User: The target is 3-hydroxyisobutyrate dehydrogenase.

Target sequence: MGAEGATLTFMVGGDENNVAEVKPVLEQMGAKIHHCGRVGNGQIAKICNNMVLGITMIGTAEALNIGVKLGLDPKLLTSIMNVSSARSWSSDTYNPVPGVMENVPASNGYKGGFSVPLIAKDLGLAENAGLSCGAPLLLGALAHQIFRTMMVNGYGDKDFSSVYQFLSGNK

Starting minibinder: MALREVTASRPVDPDHPYDVGKLEEILTEIFRRMGNGRPLLAALDSMDGRLVVDVLYLASEDDQ

In silico complex, binder last:
């Protein structure tokens, strides 16, 4: 079965009977299951995850840009952030500054990866979800507009970590 | 490694929206397309007459 190399967690929407039907199949492949409530809530959990992903990438990129412009070595600053309260997946696994981490899109011209339009789509879905349930989105809405602004400025084929390049003005 | 997303879905009978046979087909397609990538999270729902799985994963160097 396909997931034995790493533990995969499924966020499953549906009622208890639906979850019970799929649970043996997922467990047979070694996956973990989080029942996310009613139909559609697995997708909502993904949308929420990716909203935070977009927000934290922007925040990480802004902070690293400030540090670099003020003369800090970006590898050193990243190492400090990664042992303190600034740590996120964006800082320690997918760093947006060219040359800080090997083998991420930021160190390969932002090619491939999770494109700016894809994160923008998910942020749009998060805004729709907020409207439907009455929850305000502040940082999510701003992040959405930031990535859409990048799309009209030639970043549409780049990984979403290219928000660092966009903010820094470097090419 | 690069963050990627793969989605697969199959039409399902409204009376069996979480059809196990269709789920197995979906998962086979997803793991073939993901290759040796490292999964981060997956969503499974039945929506609009389709059983859908989305997987967010990190693509390996062999996929670049």
């Amino acid at each position: 079965m396909g997931a034995e190399g790493a533990t995969l967690t499924f966020m499953v929407g549906g009622d208890e009977n639906n979850v019970a039907e799929v649970k043996p199949v997922l467990e047979q492949m070694g996956a973990k299951i989080h029942h996310c409530g009613r139909v559609g809530n697995g997708q909502i959990a993904k949308i929420c995850n990716n909203m935070v992903l977009g927000i934290t990438m922007i925040g990480t990129a802004e902070a690293l840009n400030i540090g670099v412009k003020l003369g800090l070595d970006p590898k050193l600053l990243t190492s400090i952030m990664n042992v303190s309260s600034a740590r996120s997946w964006s800082s320690d696994t997918y760093n947006p500054v060219p040359g800080v981490m090997e083998n991420v899109p930021a160190s390969n011209g932002y090619k491939g990866g999770f494109s700016v339009p894809l994160i923008a789509k998910d942020l749009g879905l998060a805004e729709n979800a907020g409207l439907s349930c009455g929850a305000p989105l502040l940082l999510g809405a701003l992040a959405h507009q930031i990535f859409r602004t990048m799309m009209v400025n030639g970043y549409g084929d780049k990984d979403f970590s290219s928000v660092y390049q966009f903010l820094s003005g470097n090419k | 490694m690069a963050l990627r997303e793969v989605t697969a879905s199959r039409p399902v009978d409204p009376d069996h929206p979480y059809d196990v046979g269709k789920l197995e087909e979906i998962l086979t397609e997803i793991f073939r397309r993901m290759g040796n990538g490292r999964p981060l999270l997956a969503a499974l729902d039945s929506m609009d007459g389709r059983l859908v799985v989305d997987v967010l994963y990190l693509a390996s160097e062999d996929d670049q």

Advisor: The structures and binding effects that follow may be plausible, but all are computed rather than measured.

User: With the starting binder as the reference, are A2K, D45K, D54T and L56I together a favourable change?

Advisor: No, they are predicted to be very unfavourable, so the reference stays. In it, binder D45 on the second strand hydrogen-bonds to the backbone of target G40, G42 and Q43, while D54 on the third forms a salt bridge with target K46. Binder A2 rests on target P105, and L56 on target F114. The variant has no reliable pose, and this round cannot single out a cause.

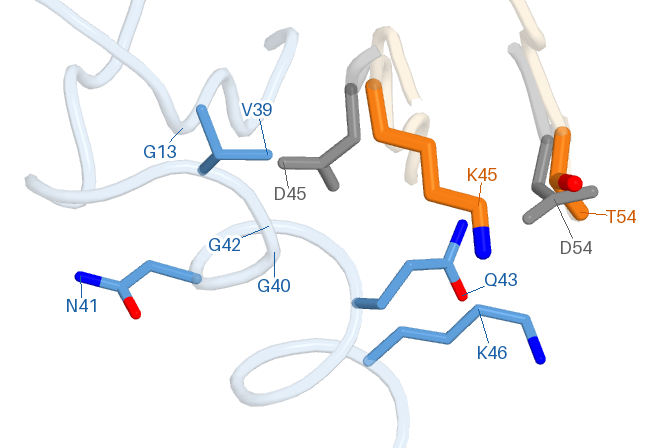
D45K and D54T near target G40, G42, Q43 and K46, with old side chains gray, new ones orange and target residues blue. The close-ups each come from a single predicted structure, whose polar contacts are dashed; the discussion ignores those that don't recur across predictions.

User: Does P17Y retain, exceed or fall short of the reference's binding?

Advisor: It falls short in the prediction and is dropped. Tyrosine in this binder loop only grazes target N18, as proline does. Binder H16 gains a hydrogen bond to target E21, but binder F31 and A43 lose their packing on target L8 and G42. The larger ring apparently brings little to offset that.

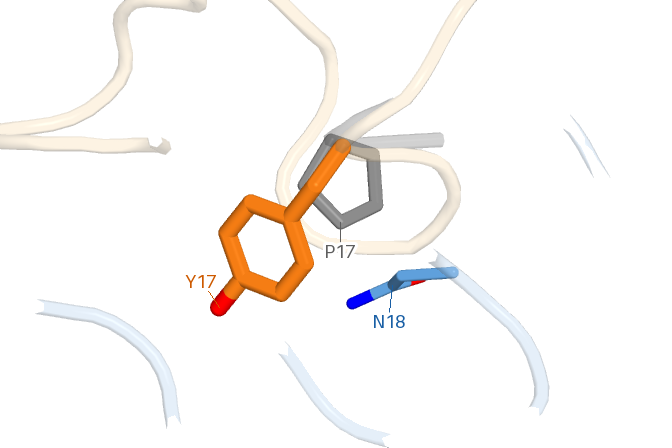
P17Y beside target N18.

User: Does the binder bind better with P39F?

Advisor: No, predicted binding is about the same, and P39 stays. Either ring, on the binder's second strand, lies against target L8, so extra nonpolar bulk seems to add little.

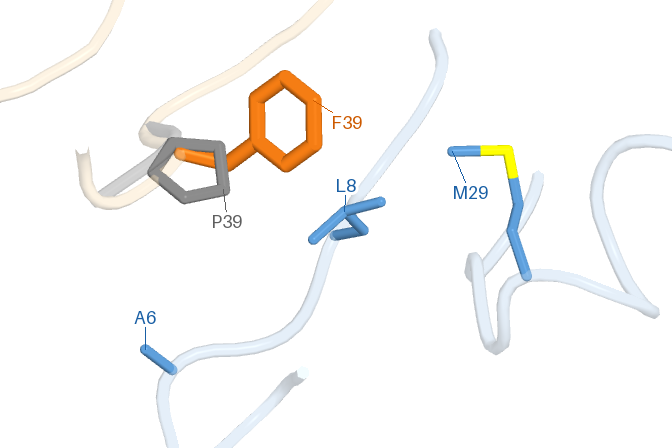
P39F with target A6, L8 and M29.

User: Do P17K and L44F undermine what the reference does well?

Advisor: Yes, they weaken predicted binding and are set aside. Binder P17 hardly reaches the target, but L44 nestles among target F10, V12 and L26, with backbone hydrogen bonds to target M11 and G13. A rigid phenyl ring might crowd that strand pairing, though the pose is uncertain and the lysine could also be responsible.

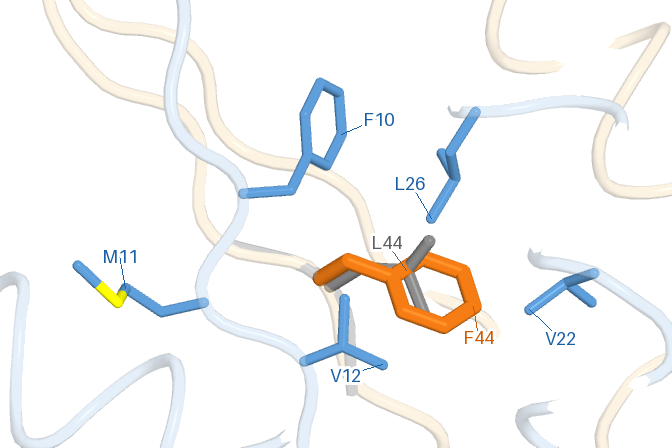
L44F among target F10, M11, V12, V22 and L26.

User: Is D45K alone worse at binding than the reference?

Advisor: Yes, it is predicted to be far worse, with no dependable pose, so D45 stays. A short carboxylate is well suited to accepting hydrogen bonds from backbone NH groups around target G40, G42 and Q43, where a helix begins. Lysine is longer, positive and unable to accept them. This substitution could by itself account for the first round's loss.

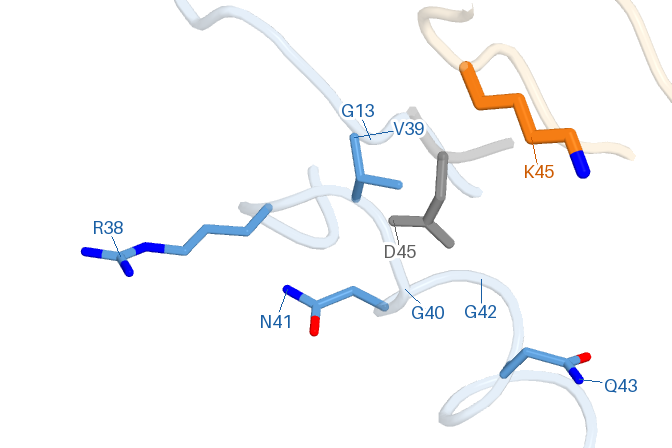
D45K beside target G13 and the stretch from R38 to Q43.

User: Is F31S a favourable change?

Advisor: It is predicted to be neutral, and is not adopted. F31, on the binder's helix, packs against target L8 and M29, whereas serine makes no lasting contact. That hydrophobic contact therefore seems dispensable in this design.

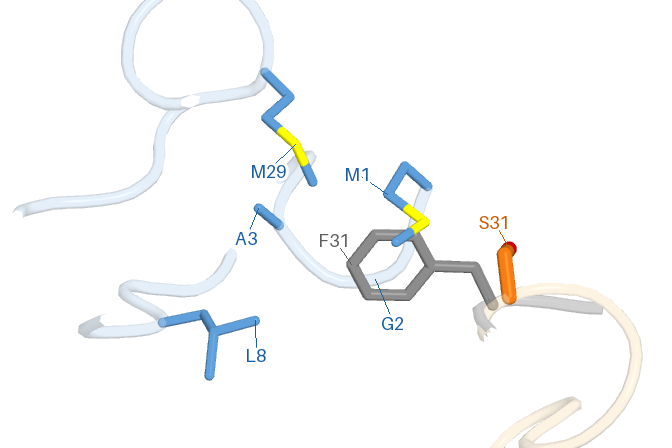
F31S near target M1, A3, L8 and M29.

User: Does the variant with E24R, P39G, V53L and L56Y retain, exceed or fall short of the reference's binding?

Advisor: It is predicted to fall short, so the reference stands. Binder R24 and L53 turn glancing contacts with target V25 and F10 into packing. G39 trades packing on target L8 for a backbone hydrogen bond to target T7. Y56 keeps the contact with target F114, reaches K46, and hydrogen-bonds to the target's N50 and D122. However, binder L44 loses target F10 and L26, and binder L41 loses target K46. The gains may come at the expense of the central strand's fit.

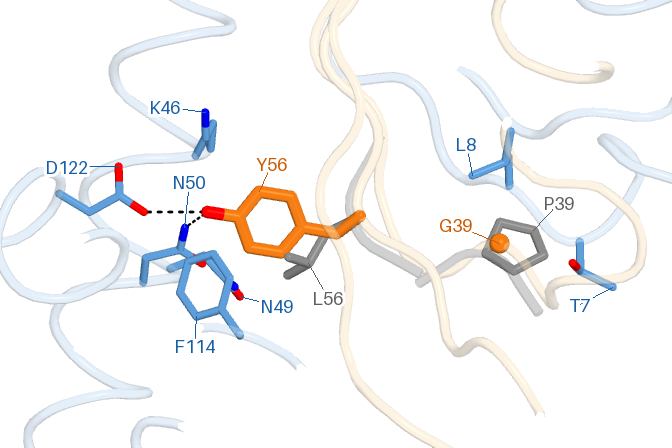
L56Y and P39G with target T7, L8, K46, N50, F114 and D122.

User: Does the binder bind better with E5D, A43K, D45E and S46N?

Advisor: No, predicted binding is much worse, and none is kept. In the reference, binder E5 forms a salt bridge with target K46, A43 sits against target G42 and Q43, and S46 brushes target V39. Shortening E5, enlarging A43 or pushing the D45 carboxylate further out could each spoil a close fit, but no trustworthy pose emerges to show what changes.

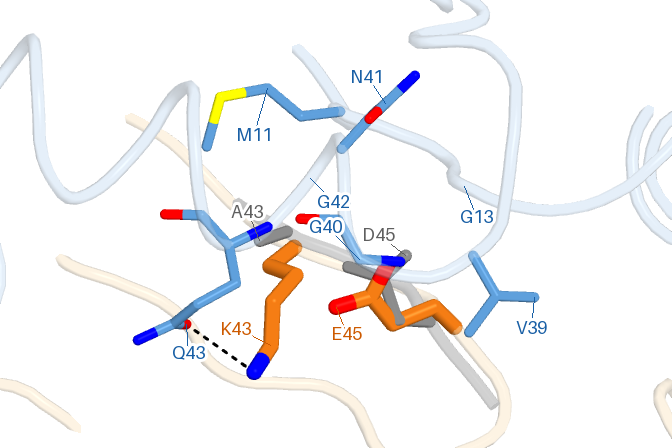
D45E and A43K near target M11, G13 and V39 to Q43.

User: Do P17Y and L40F together undermine what the reference does well?

Advisor: No, they improve predicted binding, and this variant becomes the reference. Where proline only skims target N18, binder Y17 now packs on target G14, N18 and V39 and hydrogen-bonds to D15 and N18 there. Binder Y18 also settles against target G13 and V19. On the second strand, position 40 goes from grazing target W89 to forming a backbone hydrogen bond with target T9, although a little packing is lost elsewhere.

Since P17Y alone is predicted to hurt, F40 may seat the strand so that the tyrosine can engage. L40F is not tested alone, so its independent effect is unknown.

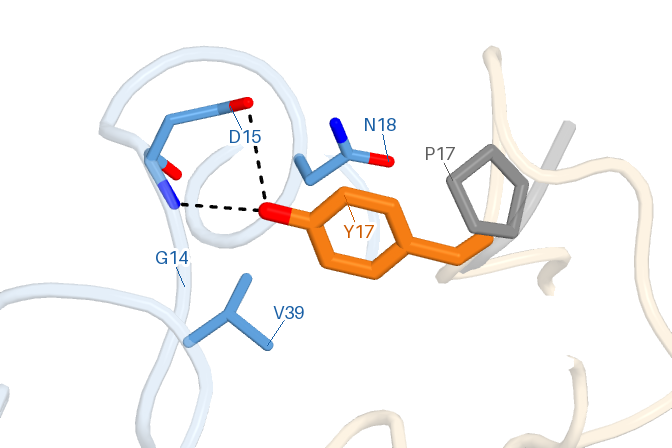
P17Y with target G14, D15, N18 and V39.

User: Is F31Y worse at binding than this new reference?

Advisor: Yes, far worse by prediction, so F31 stays. The binder's phenyl ring lies on target M29, and the tyrosine variant cannot be placed with confidence. Serine is tolerated here in the earlier design, so polarity alone is a poor explanation. A hydroxyl at the tip of a large ring may not fit, but the contacts do not settle it.

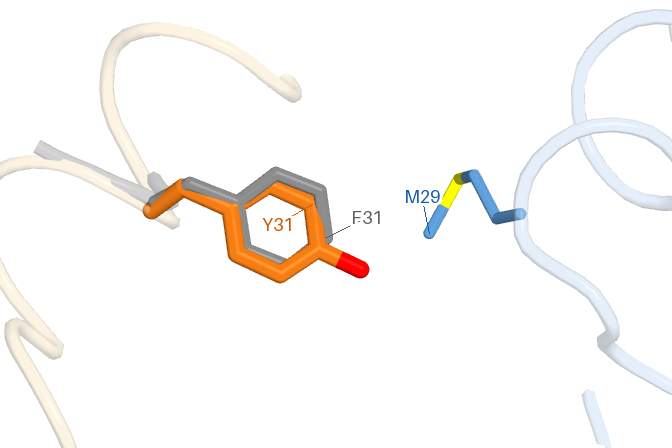
F31Y beside target M29.

User: Are Y18L, A42L, L44M and D54T a favourable change?

Advisor: No, they are predicted to be strongly unfavourable and are discarded. Binder Y18 packs on target G13, N18, V19 and V22 and hydrogen-bonds to the G13 backbone, which a leucine side chain cannot do. Binder A42 and L44 pair with the target strand from T9 to G13, where reshaped side chains might fit poorly. T54 also removes the charge facing target K46. With no convincing pose, the blame cannot be divided.

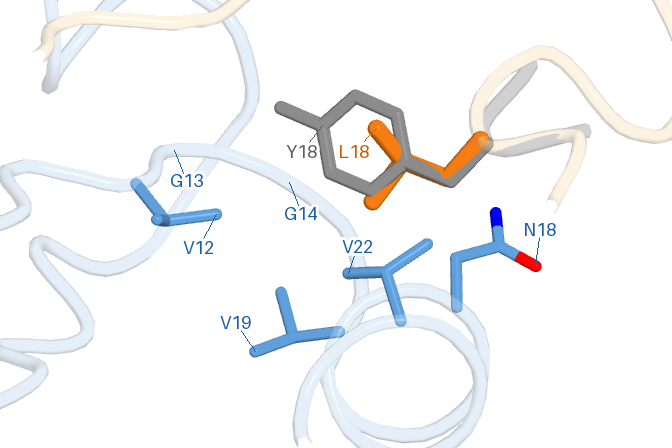
Y18L among target V12, G13, G14, N18, V19 and V22.

User: Does the variant with M1E, L3T, D45K and E61D retain, exceed or fall short of the reference's binding?

Advisor: It falls far short in the prediction, with an unresolved pose, and the reference is unchanged. D45K is already damaging alone. Binder L3, on the first strand, normally lies among target W89, Y94 and F114, an aromatic patch that the smaller, polar threonine should suit less well. Binder M1 and E61 both touch target N103, but the effects of replacing them are unknown.

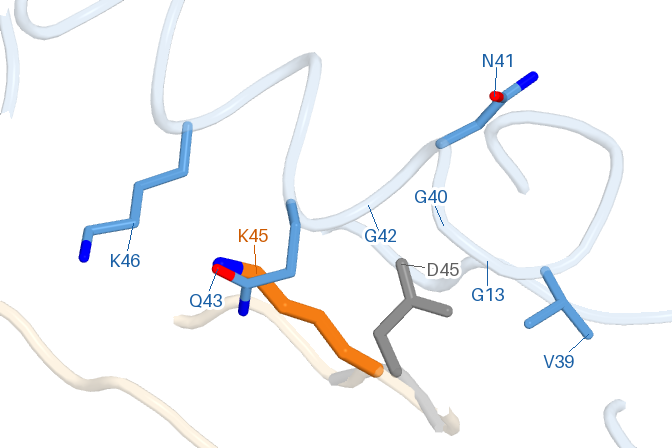
D45K, laid onto the earlier design's pose, near target G13, V39 to Q43 and K46.

User: Does the binder bind better with F40Y and Q64S?

Advisor: No, it is predicted to bind far worse, and both are dropped. Binder F40 hydrogen-bonds to target T9 through its backbone, which tyrosine could also do, and the terminal Q64 scarcely meets target N108. The added hydroxyl is a plausible suspect, but the variant lacks a reliable pose and these contacts leave the loss unexplained.

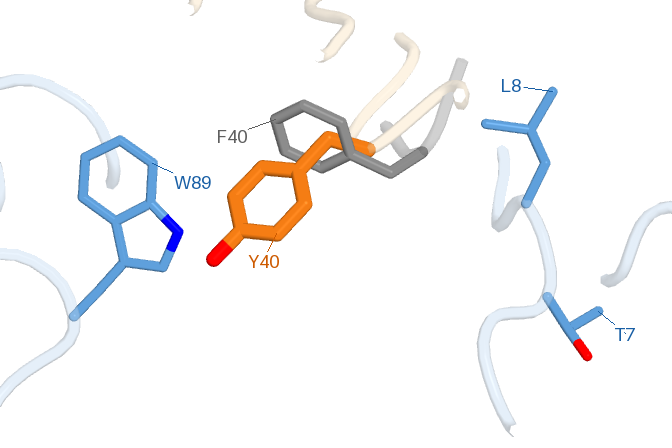
F40Y near target T7, L8 and W89.

User: Does A2F undermine what the reference does well?

Advisor: No, it builds on it, with better predicted binding, and becomes the reference. Alanine in the binder's N-terminal loop touches only target P105. Phenylalanine spreads across target N103, V104, P105, N108 and G113, and binder E5 gains packing on target F114. The broad ring probably covers loop surface that a methyl group cannot reach.

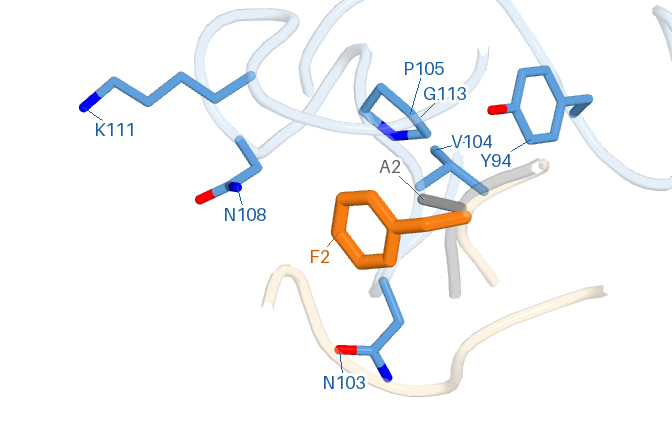
A2F with target Y94, N103, V104, P105, N108 and G113.

User: Is the variant with M47P, D54T, L56Q and L58D worse at binding than the reference?

Advisor: No, it is predicted to be better, and all four carry forward. On the binder's third strand, Q56 hydrogen-bonds to target N50, which leucine only brushes, and D58 gives up a faint contact with target W89. P47, in a loop, packs on target Q43 as methionine does. T54 loses the hydrogen bond to target Q43 and the salt bridge with K46, so these appear expendable here. Binder M1 also gains target Y94.

Pairing the glutamine amide with N50 may help, but no substitution is isolated, and Y56 bonds to the same residue in a variant that fares worse.

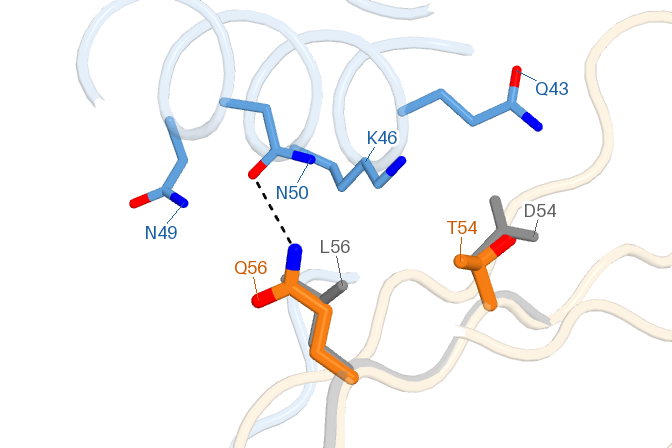
D54T and L56Q near target Q43, K46, N49 and N50.

User: Are G21P and S46A a favourable change?

Advisor: They are neutral in the prediction, so the reference stays. Position 21 on the binder's helix makes no steady contact as glycine or proline, and loop position 46 only skims target V39 either way. Binder L44 picks up target V22 without evident benefit.

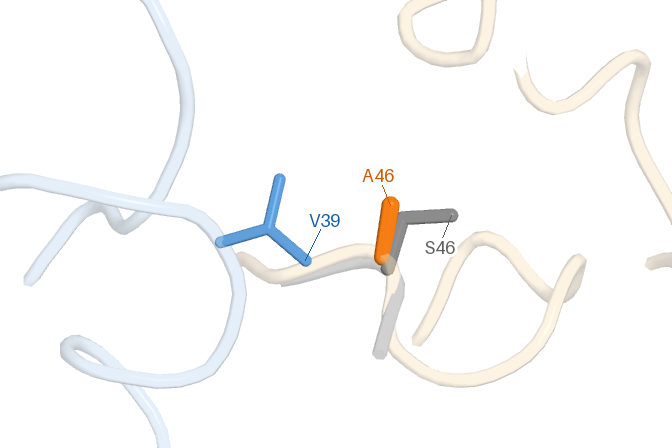
S46A beside target V39.

User: Does the variant with M1S and Y17A retain, exceed or fall short of the reference's binding?

Advisor: It is predicted to fall well short and is not kept. Binder S1 retains methionine's backbone hydrogen bond to target N103 and its contact with Y94, but loses target W89 and T93. Binder A17 gives up the tyrosine's contacts with target G14, D15 and N18, and neighbouring Y18 loses part of its grip. A few gains elsewhere do not compensate. Both large side chains may matter, though their shares cannot be separated.

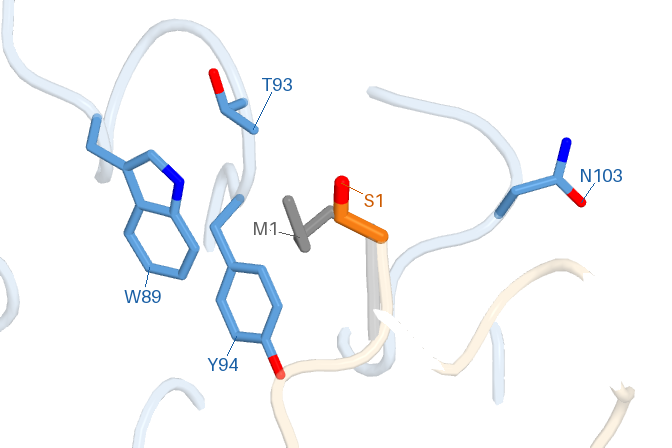
M1S with target W89, T93, Y94 and N103.

User: Which design is best overall, and what does this target want from a binder?

Advisor: The best carries A2F, P17Y, L40F, M47P, D54T, L56Q and L58D. It is predicted to bind far better than the start, with a confidently modelled interface.

Final sequence: MFLREVTASRPVDPDHYYDVGKLEEILTEIFRRMGNGRPFLAALDSPDGRLVVTVQYDASEDDQ

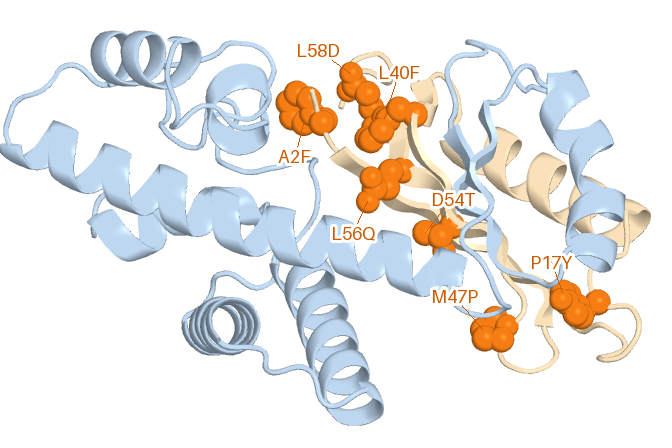
The final complex, with the target pale blue, the binder pale orange and side chains that differ from the start as orange spheres.

The predictions favor a binder strand that pairs with target T9 to G13, with F40, a small A42 and an aliphatic L44, followed by D45 to accept hydrogen bonds from the target backbone at G40 to Q43. Binder Y17, in the company of F40, and Y18 supply rings and hydrogen bonds around target G13 to V22.

At the binder's N-terminus, the predictions favor hydrophobic side chains: M1 and L3 against target W89 and Y94, and an aromatic F2 on the loop around target P105. Binder E5 offers a negative charge to target K46, and Q56 an amide to target N50, though neither is tested alone.

The clearest substitutions to avoid are D45K and F31Y, along with P17Y unaccompanied by L40F. Shrinking binder M1 and Y17 together, or combining F40Y with Q64S, also lowers predicted binding sharply. Binder positions 21, 39 and 46 look more forgiving, and new contacts appear to be worth little when the central strand loses its packing.